Biochemist: The site on this bacterial transcription elongation factor, GreAB, is a patch of strands and glycine-rich loops crowded with carboxylates. How does a minibinder compete with water for such a polar surface?

The target sequence is: MDKSALAAQLVAKVRESIAVAERELASACEAARHVACAKERREDNRMAIEYGGLANGQKRRVAQGRQILAMVESFHPRPIPSSGRVALGAVVEVEDEDDGSGRTFFLAPAGAGIELSGPGGDGFLSVVTPHSPMGRAVMGQELGDAVDVTVEGVTRSWEITWLE

The starting binder, our first template, is: MRRKLTPEQREALRAVRERYARRYGFDSGPRLGNFTVEPLSDSPDALLITRPGRPPETLAEIRRELAA

The two are predicted to dock like this:
Amino acid sequence: MDKSALAAQLVAKVRESIAVAERELASACEAARHVACAKERREDNRMAIEYGGLANGQKRRVAQGRQILAMVESFHPRPIPSSGRVALGAVVEVEDEDDGSGRTFFLAPAGAGIELSGPGGDGFLSVVTPHSPMGRAVMGQELGDAVDVTVEGVTRSWEITWLE
Amino acid sequence: MRRKLTPEQREALRAVRERYARRYGFDSGPRLGNFTVEPLSDSPDALLITRPGRPPETLAEIRRELAA
């Protein structure tokens, strides 16, 4: 597996998210300066305060994105043999032991919930971090192990069906 | 609603996931990805597989795709 391609895709998606937030920040700042002519808009400070609040939200998104970017840019995932244990950089496939539903995910240091394409162009891989319920449950486990994952009081049992 | 699969249904599902990985995956290539399963009958061939962005397909339909 070319995990460098997965890591590069993750970096690219984080960079795109930052770029979107930066454009929205610029738009919010522009709107704050030019929010209304007197006739078409309210002429009090409330419109300026509202656009200022949107700009601050986008500033936080940019800052958070840059922290995520720093972690994923320094991330160098390695292959894991099928006889090995789940660790950071693993691609893991799990199957619900009751209903057979499946998930495939990439364990990365940040970027939880980002969706990636696998090699060949049509796999759906989600990013899971070691701090999530699924991530905590699978860390250190082996191919064929079953793990219990509890989310909002509901426990599901998953079997690890692939590891690399 | 979650329904428990029989051992035969689980084995058939595992066989298709493994064959799918060989056909379309290399090392850590695409698998079925995220999917849900609904048994339409006791037959393993009648497991209904739903993948994001695709119409629902039975296990038999996926198996035929892999044979093509």

Structural biologist: Every structure and binding outcome here is computed, and none comes from measurement. Each design is compared with the template, the best binder so far.

Biochemist: Take p.Ser28Leu with p.Pro30Glu. In this binder loop, Ser28 rests against target Glu164, and Pro30 against target Pro119.

Structural biologist: The pair is predicted to be harmless, and the template stays. Leu28 takes over the contact with target Pro119, while Glu30 finds no lasting partner, so gains and losses may cancel.

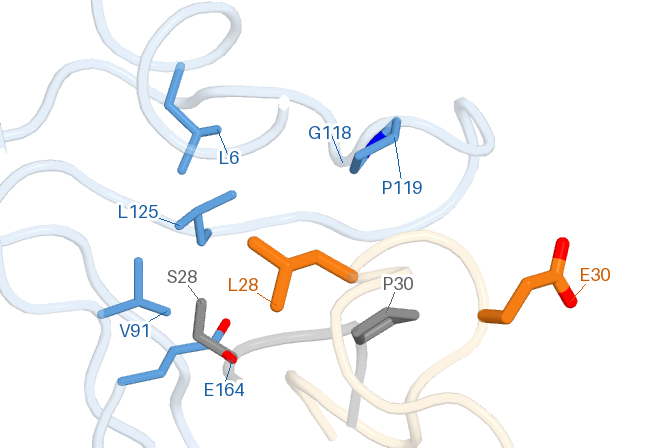
Substitutions p.Ser28Leu and p.Pro30Glu near target Pro119 and Glu164, with the old binder overlaid on the new pose, old side chains gray, new ones orange and target residues blue. Dashes in these pictures mark polar contacts in a single prediction; the discussion ignores those that don't recur across predictions.

Biochemist: What about p.Leu5Gln with p.Ser28Glu? Besides Ser28's contact with target Glu164, loop residue Leu5 touches target Asp99 and shares a backbone hydrogen bond with Asp98.

Structural biologist: The modelled interface deteriorates sharply, leaving no reliable placement for the binder. Glu28 might repel target Glu164, or Gln5 might pack poorly, but the effects cannot be separated.

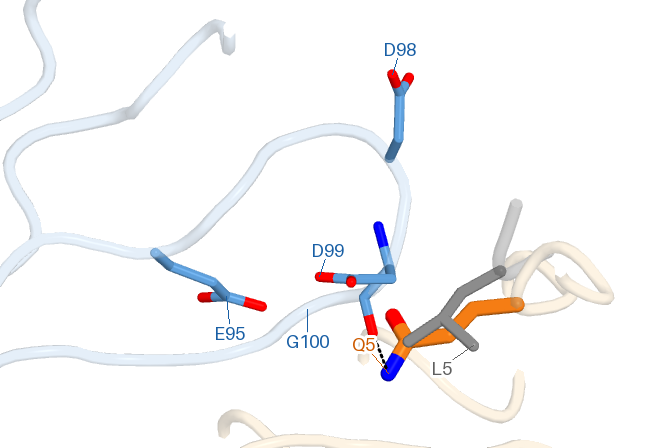
Substitution p.Leu5Gln beside target Glu95, Asp98, Asp99 and Gly100.

Biochemist: And p.Leu5Arg with p.Pro39Ile? That replaces the same leucine beside target Asp99, plus a strand proline with no steady contact.

Structural biologist: This is predicted to stabilize the complex and becomes the template. Arg5 keeps the backbone bond to target Asp98, adding a salt bridge to Glu95 and a hydrogen bond to Asp96's backbone. Ile39 lies against target Asp99, while binder Arg10 gives up target Glu95. A long cation plausibly suits this acidic stretch, though either substitution could contribute.

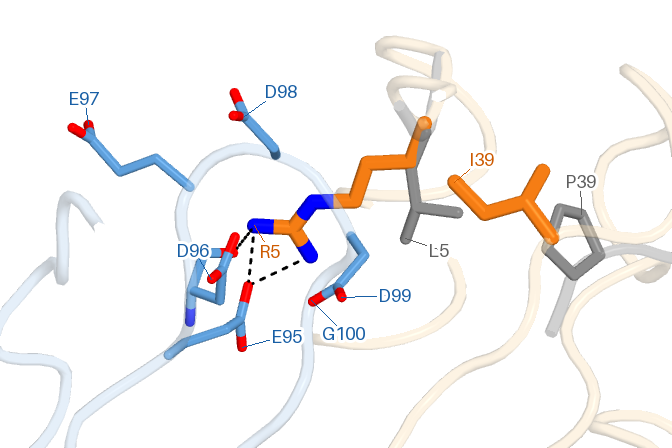
Substitutions p.Leu5Arg and p.Pro39Ile along target Glu95 through Gly100.

Biochemist: What does p.Pro30Arg do alone? In this template, the proline touches target Met1 and Thr104.

Structural biologist: The modelled interaction gets stronger, so Arg30 is carried forward. It has no stable partner itself, although binder Arg5 gains packing against target Asp98, and binder Arg14 a salt bridge to target Glu95. The benefit may be indirect, since its own contacts don't explain it.

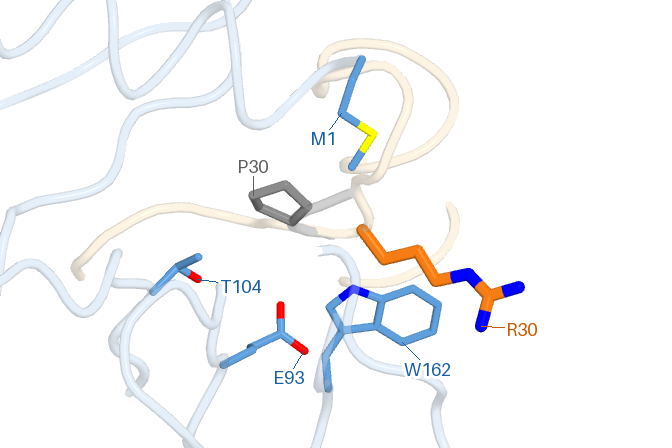
Substitution p.Pro30Arg with target Met1, Glu93, Thr104 and Trp162.

Biochemist: Consider p.Phe35Glu. This strand residue covers target Ser101 and Gly102, bonding to Gly102 backbone to backbone.

Structural biologist: It is predicted to destabilize the complex severely, and no trustworthy pose emerges. Glycine leaves backbone exposed for a ring to cover, whereas glutamate probably packs poorly there and brings charge that the site repels.

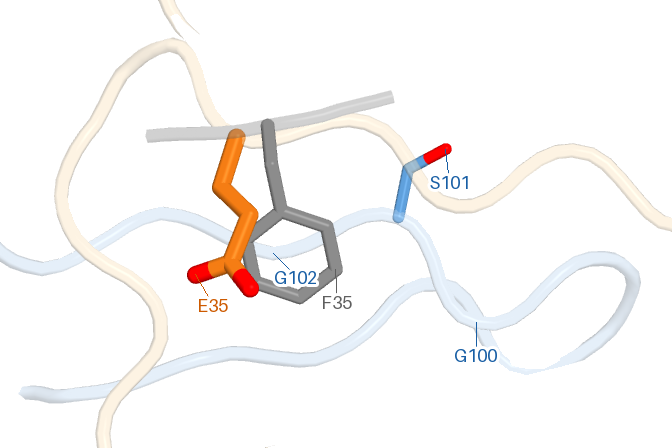
Substitution p.Phe35Glu, overlaid on the earlier pose, beside target Gly100, Ser101 and Gly102.

Biochemist: How about p.Gly33Trp with p.Leu66Val? Loop residue Gly33 grazes target Gly102, and Leu66, in the second helix, has no regular partner.

Structural biologist: The modelled interface is essentially unchanged, and neither is kept. Trp33 only brushes the target. Binder Asn34 gains contact with target Phe124, perhaps offsetting binder Arg14's lost salt bridges to target Glu95 and Glu159.

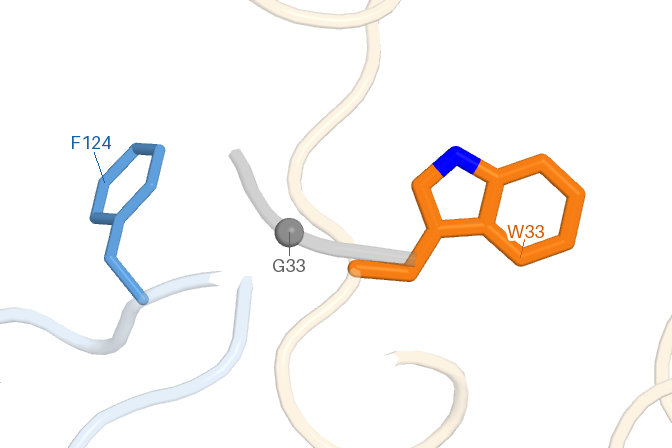
Substitution p.Gly33Trp with target Phe124.

Biochemist: Now p.Arg5Ile, p.Leu13Ala and p.Arg14Glu. Arg5 pairs with target Glu95. In the first helix, Leu13 touches target Gly100, and Arg14 bridges target Glu95 and Glu159.

Structural biologist: Together they are predicted to be very harmful. Ile5 keeps the backbone bond but cannot form a salt bridge, Ala13 loses contact, and Glu14 sits near target Glu95. Trading attraction for repulsion is a likely cause, though no substitution is isolated.

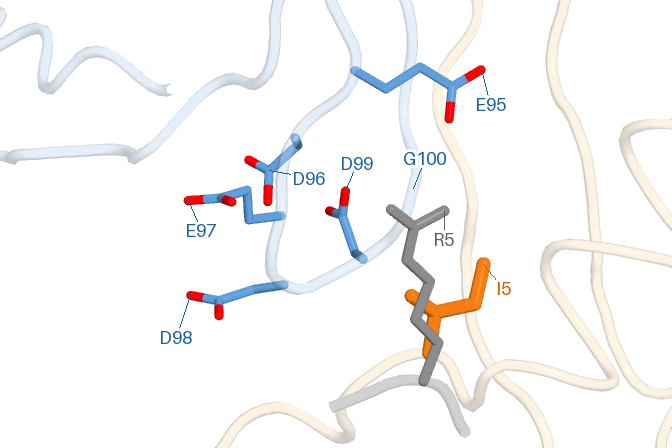
Substitution p.Arg5Ile along target Glu95 through Gly100.

Biochemist: What about p.Gly33Trp by itself, replacing the glycine that skims target Gly102?

Structural biologist: It is predicted to be harmless, and the template keeps glycine. Here Trp33 lies against target Met1, Thr104 and Pro119, with a backbone hydrogen bond to Thr104. Its contacts differ between the two tryptophan designs, suggesting that it has no well-defined pocket.

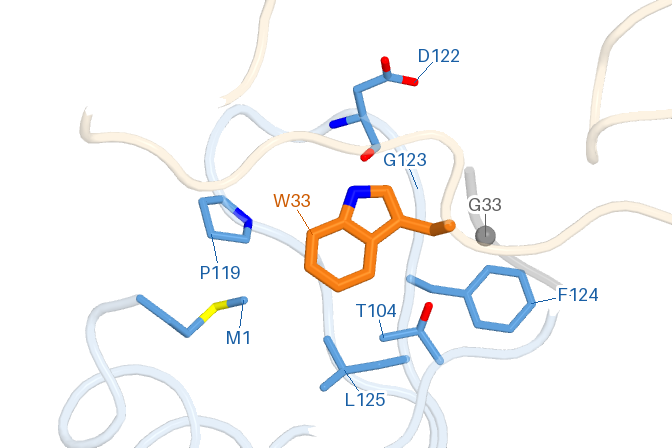
Substitution p.Gly33Trp near target Met1, Thr104, Pro119 and Phe124.

Biochemist: Take p.Arg5Asn, p.Gly33Ser and p.Asn34Ala. Arg5 engages target Glu95, Asp96 and Asp98, Gly33 grazes target Gly102, and Asn34 bonds to target Thr104's backbone.

Structural biologist: The modelled interaction gets much weaker, without a dependable pose to inspect. Asn5 lacks arginine's reach and charge, and Ala34 has no polar side chain, so lost polar contacts are a reasonable guess.

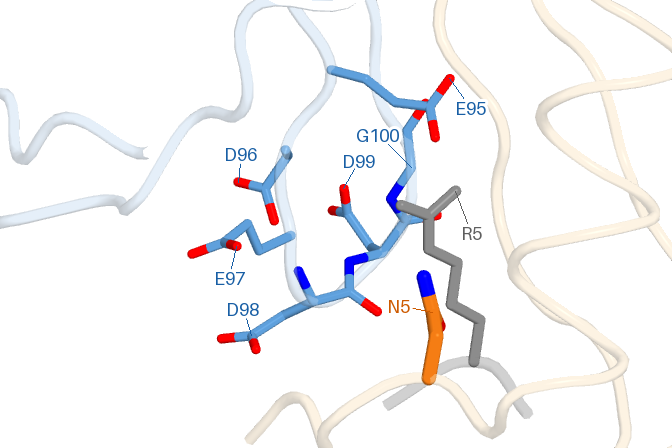
Substitution p.Arg5Asn, overlaid on the earlier pose, along target Glu95 through Gly100.

Biochemist: And p.Arg2Asn? Arg2 forms salt bridges with target Asp96 and Asp98, but also lies near target Arg156.

Structural biologist: Predicted stability hardly changes, so the template stands. Asn2 makes no persistent contact. Relief from repulsion may balance the lost bridges, or bridges near a mobile chain end may be worth little.

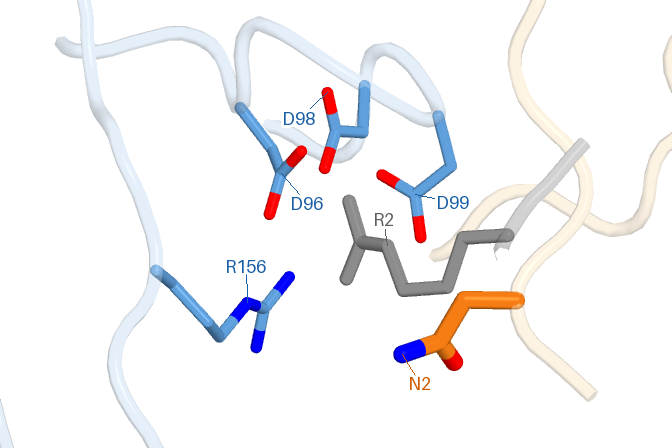
Substitution p.Arg2Asn with target Asp96, Asp98, Asp99 and Arg156.

Biochemist: What of p.Arg23Lys with p.Thr36Ser? Helical Arg23 has no steady partner, and strand residue Thr36 just reaches target Ser101.

Structural biologist: The modelled interface holds level, and the design is set aside. Lys23 remains free, and Ser36 still only brushes target Ser101. These conservative substitutions seem too peripheral to matter.

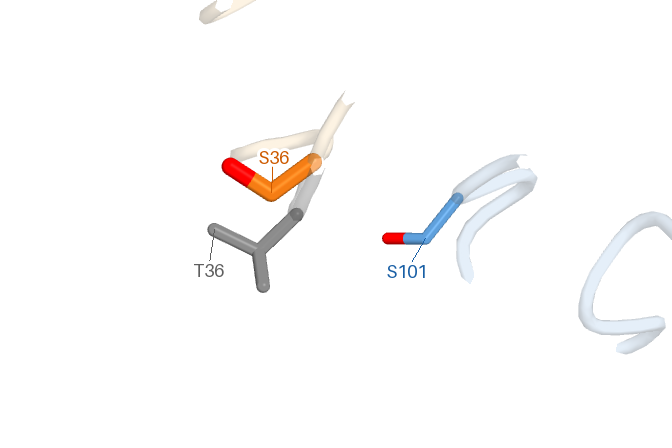
Substitution p.Thr36Ser beside target Ser101.

Biochemist: Consider p.Arg17Asp with p.Gly33His. Arg17 reaches from the first helix to pair with target Glu93 and Glu95, while Gly33 skims target Gly102.

Structural biologist: They are predicted to destabilize the complex greatly. His33 hydrogen-bonds to target Thr104, but Asp17 has no partner, the binder shifts, and its Arg5 loses the bond to target Asp96. Since position 33 tolerates tryptophan, the charge reversal is the likelier cause.

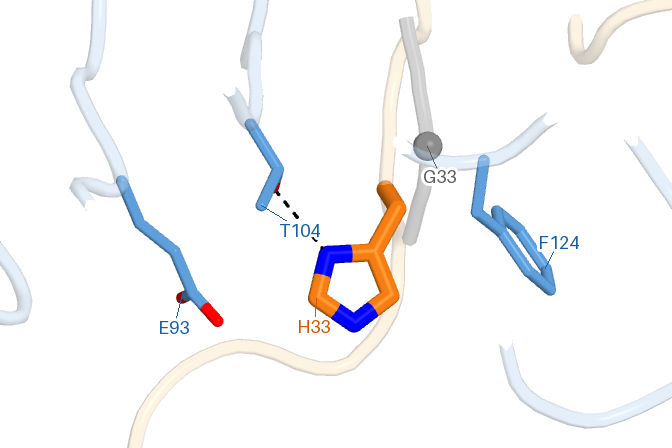
Substitution p.Gly33His with target Glu93, Thr104 and Phe124.

Biochemist: How does p.Phe35Gly fare, at the ring over target Ser101 and Gly102?

Structural biologist: The modelled interface deteriorates badly, and the binder's position becomes uncertain. Glycine adds no charge, so repulsion alone cannot explain both this and the glutamate result. Lost packing fits both, and glycine may also loosen the strand.

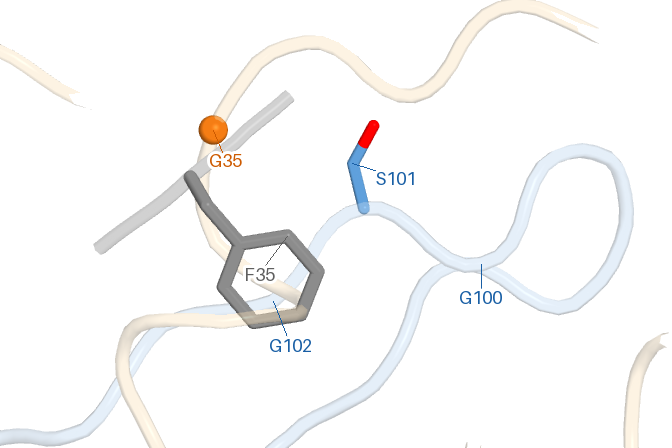
Substitution p.Phe35Gly, overlaid on the earlier pose, beside target Gly100, Ser101 and Gly102.

Biochemist: Next come p.Lys4Asn and p.Arg10Lys. Loop residue Lys4 leans on target Asp98, and helical Arg10 pairs with target Glu159.

Structural biologist: The combination is predicted to be harmful. Both new residues keep those contacts, although binder Arg5 loses its packing against target Asp98. The contacts offer no clear explanation.

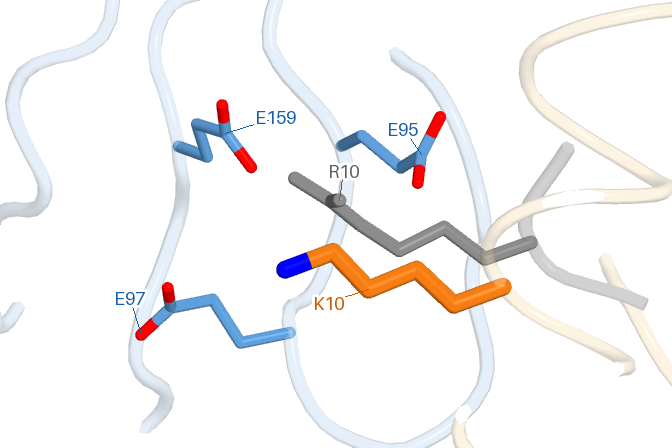
Substitution p.Arg10Lys with target Glu95, Glu97 and Glu159.

Biochemist: And p.Arg2Lys, p.Phe26Met and p.Phe35Leu? Arg2 bridges target Asp96 and Asp98, loop residue Phe26 touches target Leu125, and Phe35 covers target Ser101 and Gly102.

Structural biologist: The modelled interaction gets weaker. Lys2 bridges only target Asp96, and Met26 moves to target Trp162. Leu35 retains the backbone bond but stops covering target Gly102, and binder Arg5 and Arg14 lose some contacts. Leucine may replace the ring only partly, though the blame could be shared.

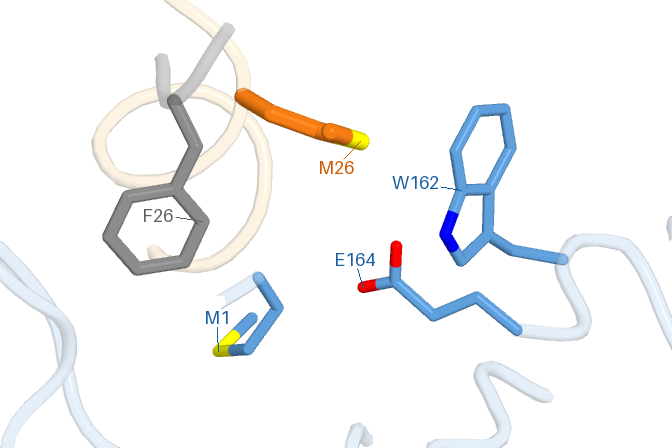
Substitution p.Phe26Met, with the old binder overlaid on the new pose, near target Met1, Trp162 and Glu164.

Biochemist: What about p.Arg5Leu with p.Tyr24Leu? Arg5 holds target Glu95 and Asp96's backbone, while helical Tyr24 has no consistent contact.

Structural biologist: This is predicted to be very harmful. Leu5 keeps the backbone bond to target Asp98 and touches Asp99 and Gly100, but arginine's polar contacts vanish. Binder Arg10 switches from target Glu159 to Glu95, apparently without compensating. That points to Arg5, although Leu24 could affect the binder's fold.

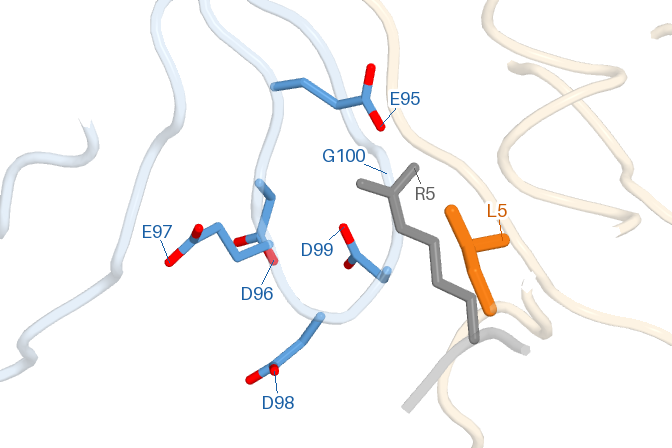
Substitution p.Arg5Leu along target Glu95 through Gly100.

Biochemist: Take p.Arg5Ser, p.Leu13Ile and p.Arg30Val. Arg5 bridges target Glu95, Leu13 meets target Gly100, and Arg30 has no fixed partner.

Structural biologist: The modelled interface deteriorates greatly. Ser5 bonds to target Asp98's backbone but loses Glu95, Ile13 makes only glancing contact, and Val30 settles against target Met1 and Gly123. The missing Arg5 side chain is again a plausible cause, alongside the loss of Arg30.

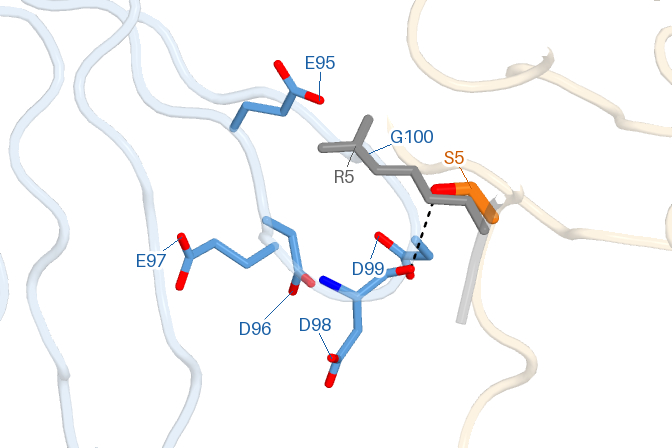
Substitution p.Arg5Ser along target Glu95 through Gly100.

Biochemist: How about p.Glu18Arg, p.Arg19Glu and p.Thr36Ser? Neither helical residue steadily touches the target, and Thr36 grazes target Ser101.

Structural biologist: The modelled interface improves, and this becomes the template. Arg18 forms a salt bridge with target Glu93 and a hydrogen bond to Thr161's backbone. Glu19 stays free and Ser36 remains marginal. Placing a cation beside the acidic strand probably explains the gain, although that substitution is not isolated.

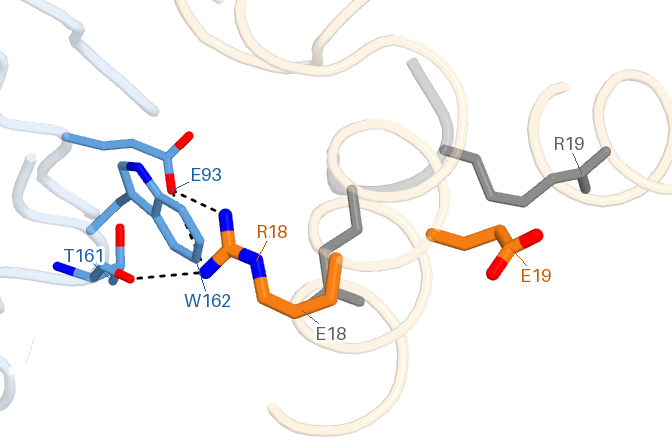
Substitutions p.Glu18Arg and p.Arg19Glu with target Glu93, Thr161 and Trp162.

Biochemist: Which design is best overall?

Structural biologist: That one, which is predicted to form a far more stable complex than the starting binder. It carries p.Leu5Arg, p.Glu18Arg, p.Arg19Glu, p.Pro30Arg, p.Thr36Ser and p.Pro39Ile.

Its sequence is: MRRKRTPEQREALRAVRREYARRYGFDSGRRLGNFSVEILSDSPDALLITRPGRPPETLAEIRRELAA

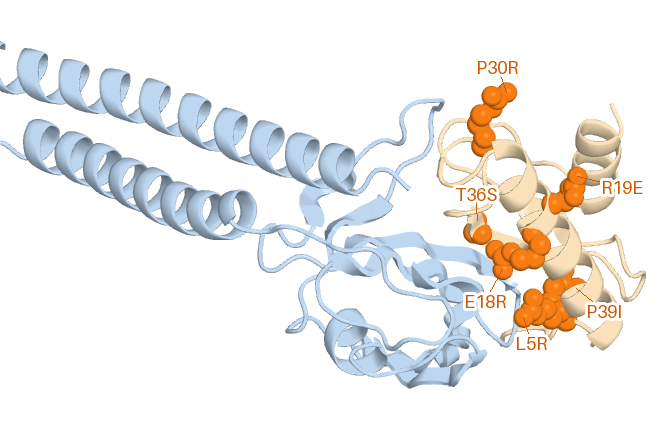
The whole final complex, with the target pale blue, the binder pale orange and side chains that differ from the start as orange spheres.

Biochemist: So what does this target want from a binder?

Structural biologist: The predictions favor arginines at binder positions 5, 10, 14, 17 and 18, facing the patch formed by target Glu93, Glu95 and Glu159, with Arg5 and Arg18 also bonding to target backbone. They also favor a strand laid along target Asp99 through Gly102, with an aromatic ring at binder position 35 and nonpolar side chains at 37 and 39. Arginine is preferred to proline at 30, for unclear reasons.

They disfavor acids at binder positions 14, 17 and 35, removal of the Phe35 ring, and shorter, neutral side chains at 5, although among these only position 35 is examined alone. Bulk at 33 and salt bridges from position 2 add little predicted stability, so where a contact sits appears to matter more than simply having it.